The target is a porin from Microvirga, possibly a single domain of the protein.

Target sequence: MTKIGLIVGAGLAAWLLAGSEANAADCIVPPTYINGYLSEVEGEMTVKAGKGCGFGLNGIEGAIDEAVIVQKPKVGMAGVRGLTPYYVAKPGYQGPDEFSYAFIGTGRHGGPMRVVFKRKVTVVP

Starting binder sequence: SSSDSDDREYRLLVAAFIALIESAAKQGNAYNFSGDPEKVLKRILKSGDKELFEKFLKEVEDDEDDD

Computed backbone of the complex, before any changes:
């Protein structure tokens, strides 16, 4: 049996432990209700300056084919890595920001899915 | 000029957060998560694992336009 599987598992576990160290206090994103495969939801969030948030899609079934930034933030930096939208708050900034991202794909019913999240950000120390 | 080094440090933090996303790819698609990219950056700098990190940094610079 090769050690490659164990090394990958151990490496992933180490990253998960480091991720758990980064706990929800760095980025707080309250849950939002998604009401359909073609929907737009708005939510407030907070993030500590210099910390990052990654976003997933939960509460709707389907396949995500693409993630995109719909509206770039005015202060922070947002982008997409693979199918994960992210936001990193500008170090030293405190105050409002906003951005939007979308998940695009195919719903469980086989038709199109596009869920847009509009994020009203408060950056804290 | 005064923004050059600050912008580079910020871009380094963003690239480090992207590296974090890569390590969490199995779980990041379903749930939101947070991370401290400064801790990740320090680990990358100590390990000398610069090739993948520079790729992420280039992606950040390509997506970031100071329009």

Every structure and outcome described here is a model's prediction, and none comes from an experiment.

Round 1 tests Y10→W in the binder's first helix. Y10 lies against target G76, M77, V88, A89, K90 and P91, and hydrogen-bonds to the backbone of M77, V88 and K90. The predicted binding call is greatly weakened relative to the starting design. The variant cannot be placed reliably on the target, so it has no contacts to read. Tryptophan is still aromatic, but it is wider and lacks the hydroxyl, so it probably cannot reproduce tyrosine's combination of fit and hydrogen bonding. The starting sequence remains the working design.

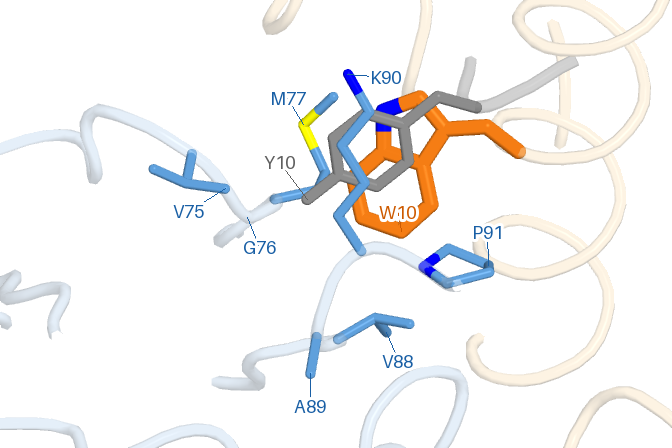
Y10→W in round 1, with the old side chain in gray, the new one in orange, and target residues including G76, M77, V88, K90 and P91 in blue. Each close-up shows one of several predicted models, with close polar atoms joined by dashes; the text goes by what most predictions agree on, which may be fewer bonds.

Round 2 combines L13→M + I21→Y, both in the first helix. L13 only grazes target P91, while I21 rests on target R81, T84 and Y86. The pair makes predicted binding much weaker. No trustworthy arrangement of the complex emerges. A large ring may be too much for the space that isoleucine fills, and I21 is the more engaged of the two residues, but the loss cannot be assigned to either substitution. Both are dropped.

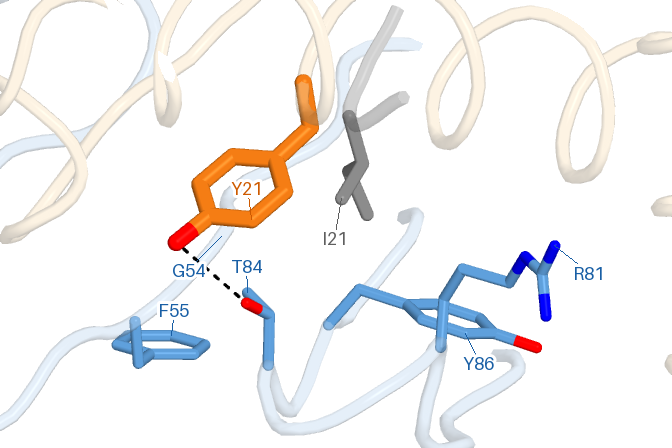
I21→Y, shown with target G54, F55, R81, T84 and Y86.

Round 3 tests I18→A, also in the first helix, where the isoleucine contacts target R81 and Y86. All told, the variant is predicted to bind the target more weakly. A18 still reaches the same residues, but the binder shifts: its F17 loses target G54, and its N32 loses target V29 and F55. The bulk of isoleucine may help hold the helix in a position that suits contacts elsewhere. I18 stays.

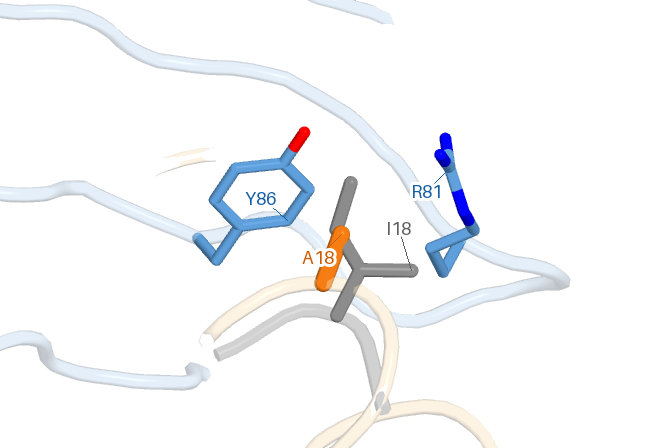
I18→A, shown with target R81 and Y86.

Round 4 tests L13→W on its own, enlarging the helix residue that brushes target P91. Given this substitution, the variant is expected to roughly equal the working design in binding the target. W13 settles against target G50 and P91, and binder L20 picks up target L17, while binder Y10 loses its hydrogen bond to the backbone of target K90. The gains and the loss may offset each other. Position 13 appears to have room for a large side chain without profiting from this one, and leucine is retained.

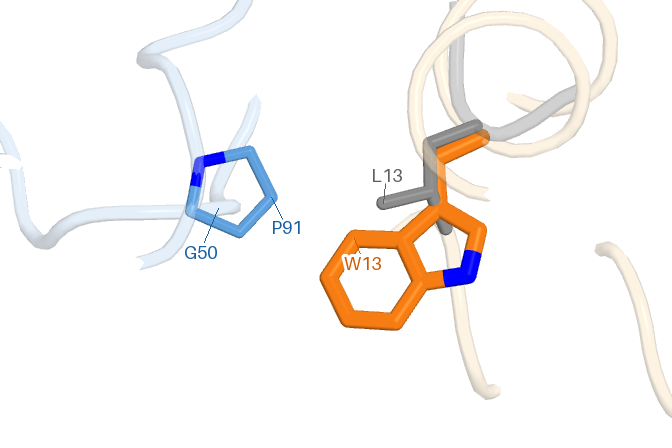
L13→W, shown with target G50 and P91.

Round 5 tests V14→L. This valine in the first helix sits against target M77, Y86 and V88, a largely hydrophobic patch. The substitution likely disfavors complex formation, and strongly. The model finds no dependable placement for the variant. Leucine is just as suited to a nonpolar environment, but it is longer and branches farther from the backbone, which suggests a close-fitting site where shape matters as well as hydrophobicity. V14 stays.

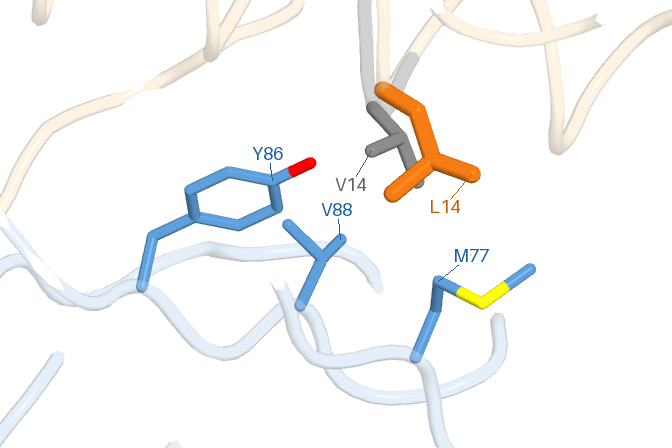
V14→L, shown with target M77, Y86 and V88.

Round 6 combines F17→M + N32→A. F17, in the first helix, covers target strand residues G52, C53, G54, Y86 and V88. N32, in the loop before the binder's strand, contacts target V29 and F55 and hydrogen-bonds to the backbone of target G56. Predicted affinity following the pair decreases sharply, with the working design as reference. The bound position becomes uncertain. One substitution removes a flat ring and the other a hydrogen-bonding amide, and either could account for the drop. Neither is kept.

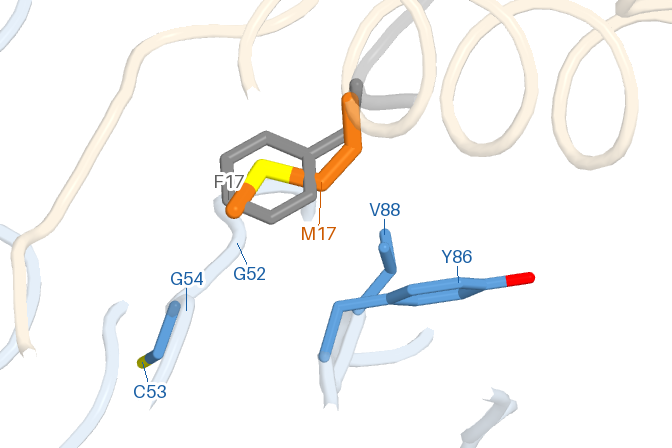
F17→M, shown with target G52, C53, G54, Y86 and V88.

Round 7 combines V14→Y + E22→Y in the first helix. V14 fills the patch formed by target M77, Y86 and V88, and E22 lies against target R81 and forms a salt bridge with it. The modelled binding call for the pair is far weaker than for the working design. No credible complex is obtained. Crowding at position 14 would agree with the leucine result, and a neutral tyrosine at 22 cannot make the salt bridge, although this round does not separate the effects. The working design is unchanged.

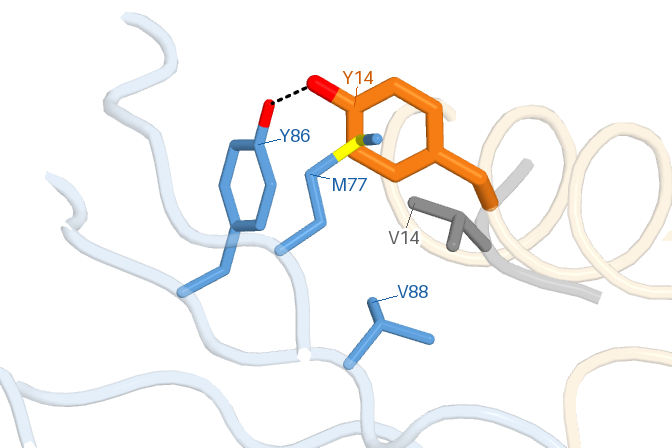
V14→Y, shown with target M77, Y86 and V88.

Round 8 combines S34→H + K39→R. S34, in the binder's strand, hydrogen-bonds to the backbone of target N23 and touches target D26 and C27. K39, in the second helix, has no lasting contact with the target. Together they make computed binding much weaker. The variant has no well-defined position on the target. A histidine ring may not fit where a small serine approaches the target backbone, but a contribution from R39 cannot be excluded. Both are set aside.

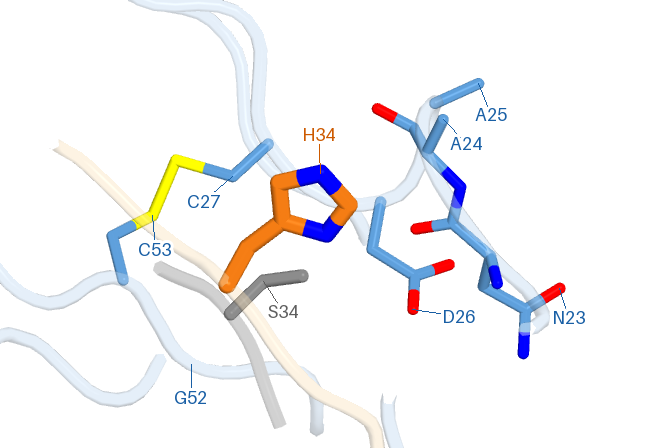
S34→H, shown with target residues including N23, D26, C27, G52 and C53.

Round 9 combines A30→R + K55→R. A30, in the loop before the binder's strand, makes only glancing contact with target G56, L57 and N58. K55, in the third helix, holds a positive charge close to the positive target R81. All told, this variant is predicted to bind the target more strongly. R30 lies against target L57, and its backbone hydrogen-bonds to the backbone of target L57 and N58. R55 has no steady contact with the target. Binder N32 gives up target V29, and binder F33 gives up target T84.

The long arginine at 30 may help seat the loop so that the backbones can pair. R55 is still positive, but it no longer stays beside target R81, which may ease repulsion. Either or both could explain the gain, and the variant becomes the working design with both substitutions.

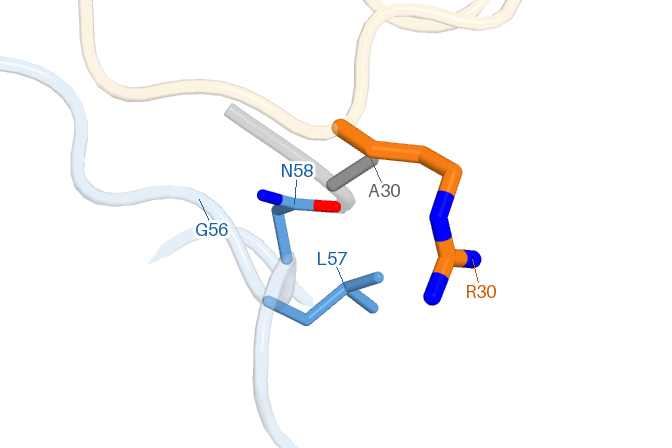
A30→R, shown with target G56, L57 and N58.

Round 10 repeats Y10→W on the new working design. Y10 still lies among target G76, M77 and V88 through P91, with its hydrogen bonds to the backbone of M77, V88 and K90. The variant is expected to fall far short of the working design in binding the target. This time a complex can be inspected. W10 touches target G76, M77, K90 and P91, but loses V88, A89 and all of the tyrosine's hydrogen bonds. Binder R30 also loses its backbone bond to target N58, while binder D49 gains a contact with target L12. This supports the inference from round 1 that the site favors tyrosine's narrower ring and hydroxyl. Y10 stays.

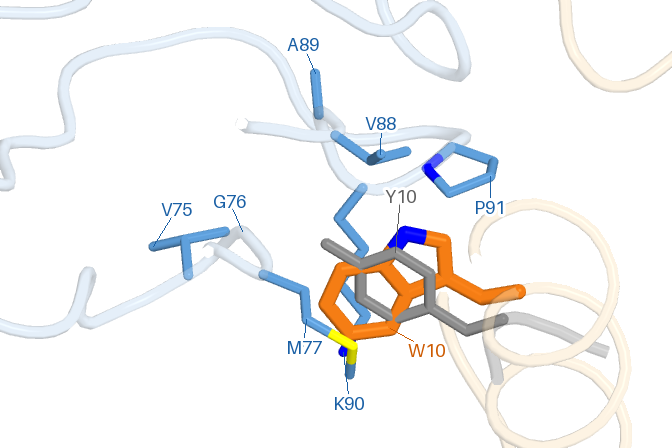
Y10→W in round 10, shown with target residues including G76, M77, V88, A89, K90 and P91.

Round 11 combines F17→M + E22→Y. F17 spans target G52, C53, G54, Y86 and V88, and E22 pairs with target R81. The combination likely disfavors complex formation by a wide margin. M17 keeps target G52, C53 and V88 but loses G54 and Y86, and Y22 only skims target R81, with the salt bridge gone. The binder shifts, and its R30 loses the backbone bond to target N58. Reduced coverage and lost charge pairing are both plausible causes, and their shares are unknown. Neither substitution is carried forward.

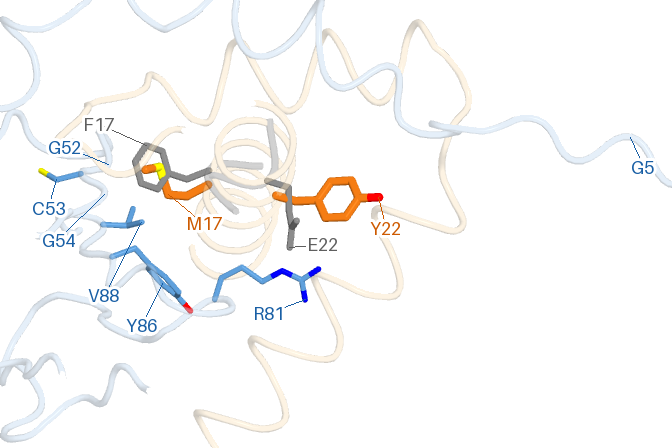
F17→M + E22→Y, shown with target residues including G52, C53, G54, R81, Y86 and V88.

Round 12 tests R55→Q in the third helix, where the arginine has no persistent target contact. Predicted affinity following the substitution is about maintained, with the working design as reference. Q55 makes no persistent contact either. Arginine itself therefore seems unnecessary here. That fits a gain in round 9 coming from R30, from the removal of K55, or from both. The working design keeps R55.

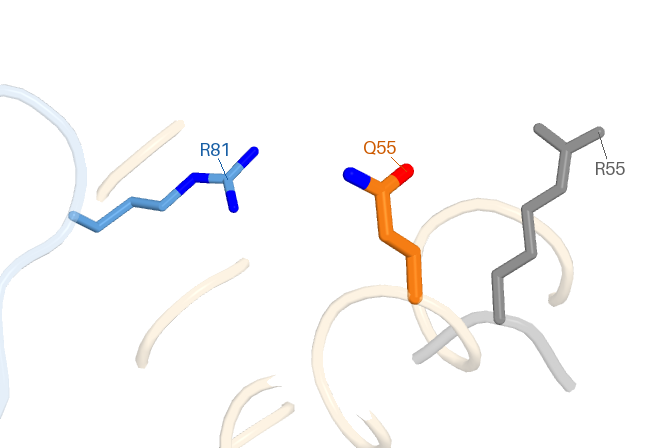
R55→Q, shown with target R81 and with the old binder laid onto the new pose.

Round 13 tests F17→R alone, replacing the ring that lies over target G52, C53, G54, Y86 and V88. The predicted binding call is severely weakened relative to the working design. The model cannot settle on a bound arrangement. Glycines have no side chains and leave a flat stretch of strand that a ring can cover well. A flexible, charged arginine would probably fit it poorly and be costly to bury beside target Y86 and V88. The substitution is discarded.

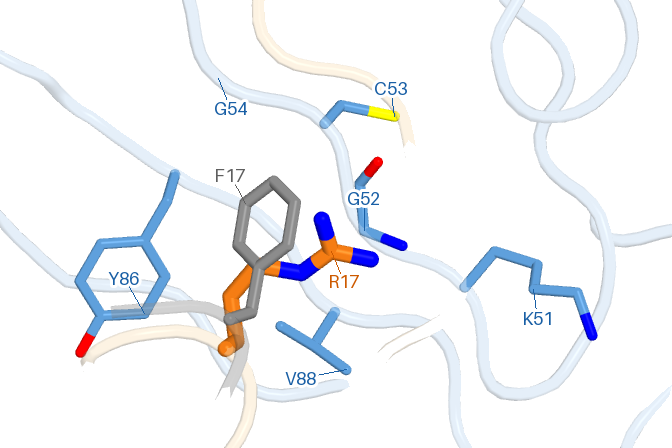
F17→R, with the variant laid onto the earlier design's pose, shown with target residues including G52, C53, G54, Y86 and V88.

Round 14 combines V14→D + S34→K. V14 contacts target M77, Y86 and V88, while S34 contacts target D26 and C27 and bonds to the backbone of target N23. The pair makes modelled binding far weaker. Again there is no reliable complex to examine. Aspartate would put a charge into a nonpolar patch, and lysine may be too long for the serine's place, even with the acidic target D26 nearby. Neither is isolated as the cause, and neither is kept.

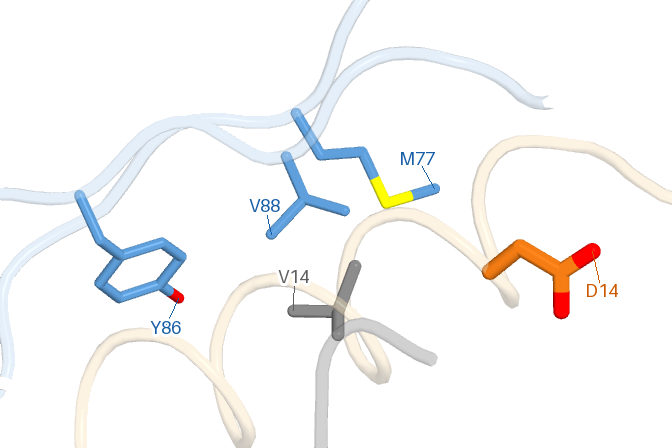
V14→D, with the variant laid onto the earlier design's pose, shown with target M77, Y86 and V88.

Round 15 tests F17→T, at the helix position that bridges target G52 through G54 and target Y86 and V88. All told, the variant is predicted to bind the target much more weakly. T17 reaches only target G52 and V88, leaving C53, G54 and Y86 without this contact. Threonine is uncharged, so charge alone cannot explain the results at this position. What methionine, arginine and threonine all lack is a broad aromatic face, which is probably what this surface needs. F17 stays.

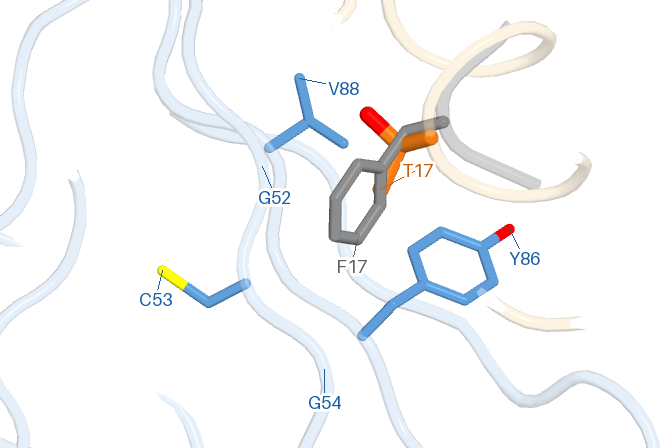
F17→T, shown with target G52, C53, G54, Y86 and V88.

Round 16 tests F33→I in the binder's strand. F33 rests against target G54 and shares a backbone hydrogen bond with it. Given this substitution, the variant is expected to surpass the working design in binding the target. I33 keeps the backbone bond but loses the side-chain contact. Binder S34 gains a hydrogen bond to the backbone of target C27 and lets go of target D26, and binder F17 no longer touches target G54. Isoleucine's β-branched side chain favors strand geometry and may help the strand pair with the target, though the contacts alone do not clearly explain the gain. I33 is carried forward.

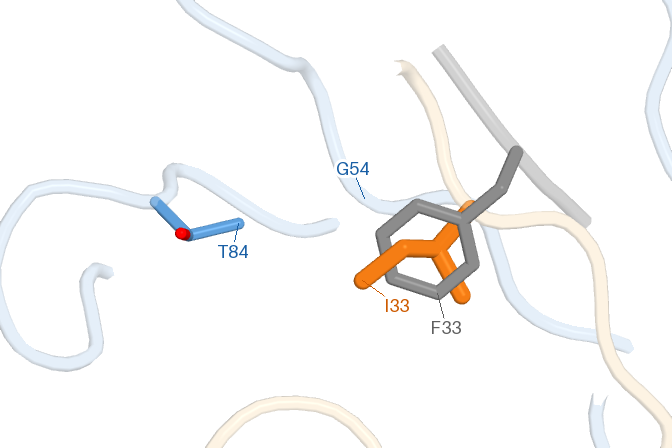
F33→I, shown with target G54 and T84.

The best design overall carries A30→R + F33→I + K55→R. It is predicted to bind far better than the starting design, and its interface is modelled with confidence.

Final binder sequence: SSSDSDDREYRLLVAAFIALIESAAKQGNRYNISGDPEKVLKRILKSGDKELFERFLKEVEDDEDDD

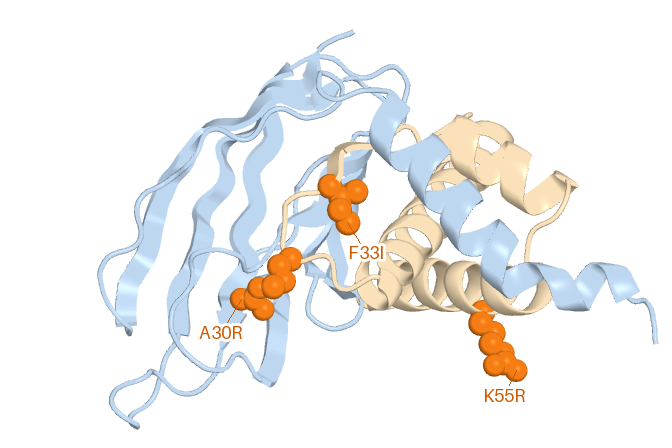
The whole final complex, with the target in pale blue, the binder in pale orange and the side chains that differ from the start as orange spheres.

For this target, the predictions favor a binder whose first helix presents closely fitted side chains. They favor tyrosine at 10, hydrogen-bonding to the backbone of target M77, V88 and K90, and a compact valine at 14 against target M77, Y86 and V88. Position 17 wants a flat aromatic ring over target G52, C53, Y86 and V88, and position 18 a substantial hydrophobe such as isoleucine beside target R81 and Y86. The best design also retains I21 on this surface, along with the salt bridges from binder E22 and E59 to target R81, though none of these was tested alone.

The other main part of the interface is backbone pairing, from binder R30 to target L57 and N58, binder I33 to target G54, and binder G35 to target G52. Here the predictions favor isoleucine over phenylalanine at 33. They are also consistent with keeping arginine at 30 and the hydrogen-bonding N32 and S34, each of which was changed only alongside another residue. At the margins, binder L20 and A24 meet target L16, and binder V40 and R43 meet target W15. Positions 13 and 55 appear more tolerant, accepting tryptophan and glutamine respectively with little predicted change.

The predictions argue against tryptophan at 10, a larger side chain at 14, loss of the ring at 17 and trimming 18 to alanine. Less certainly, because the evidence comes from paired substitutions, they also argue against a charge at 14, tyrosine at 21 or 22, and bulky residues at 34.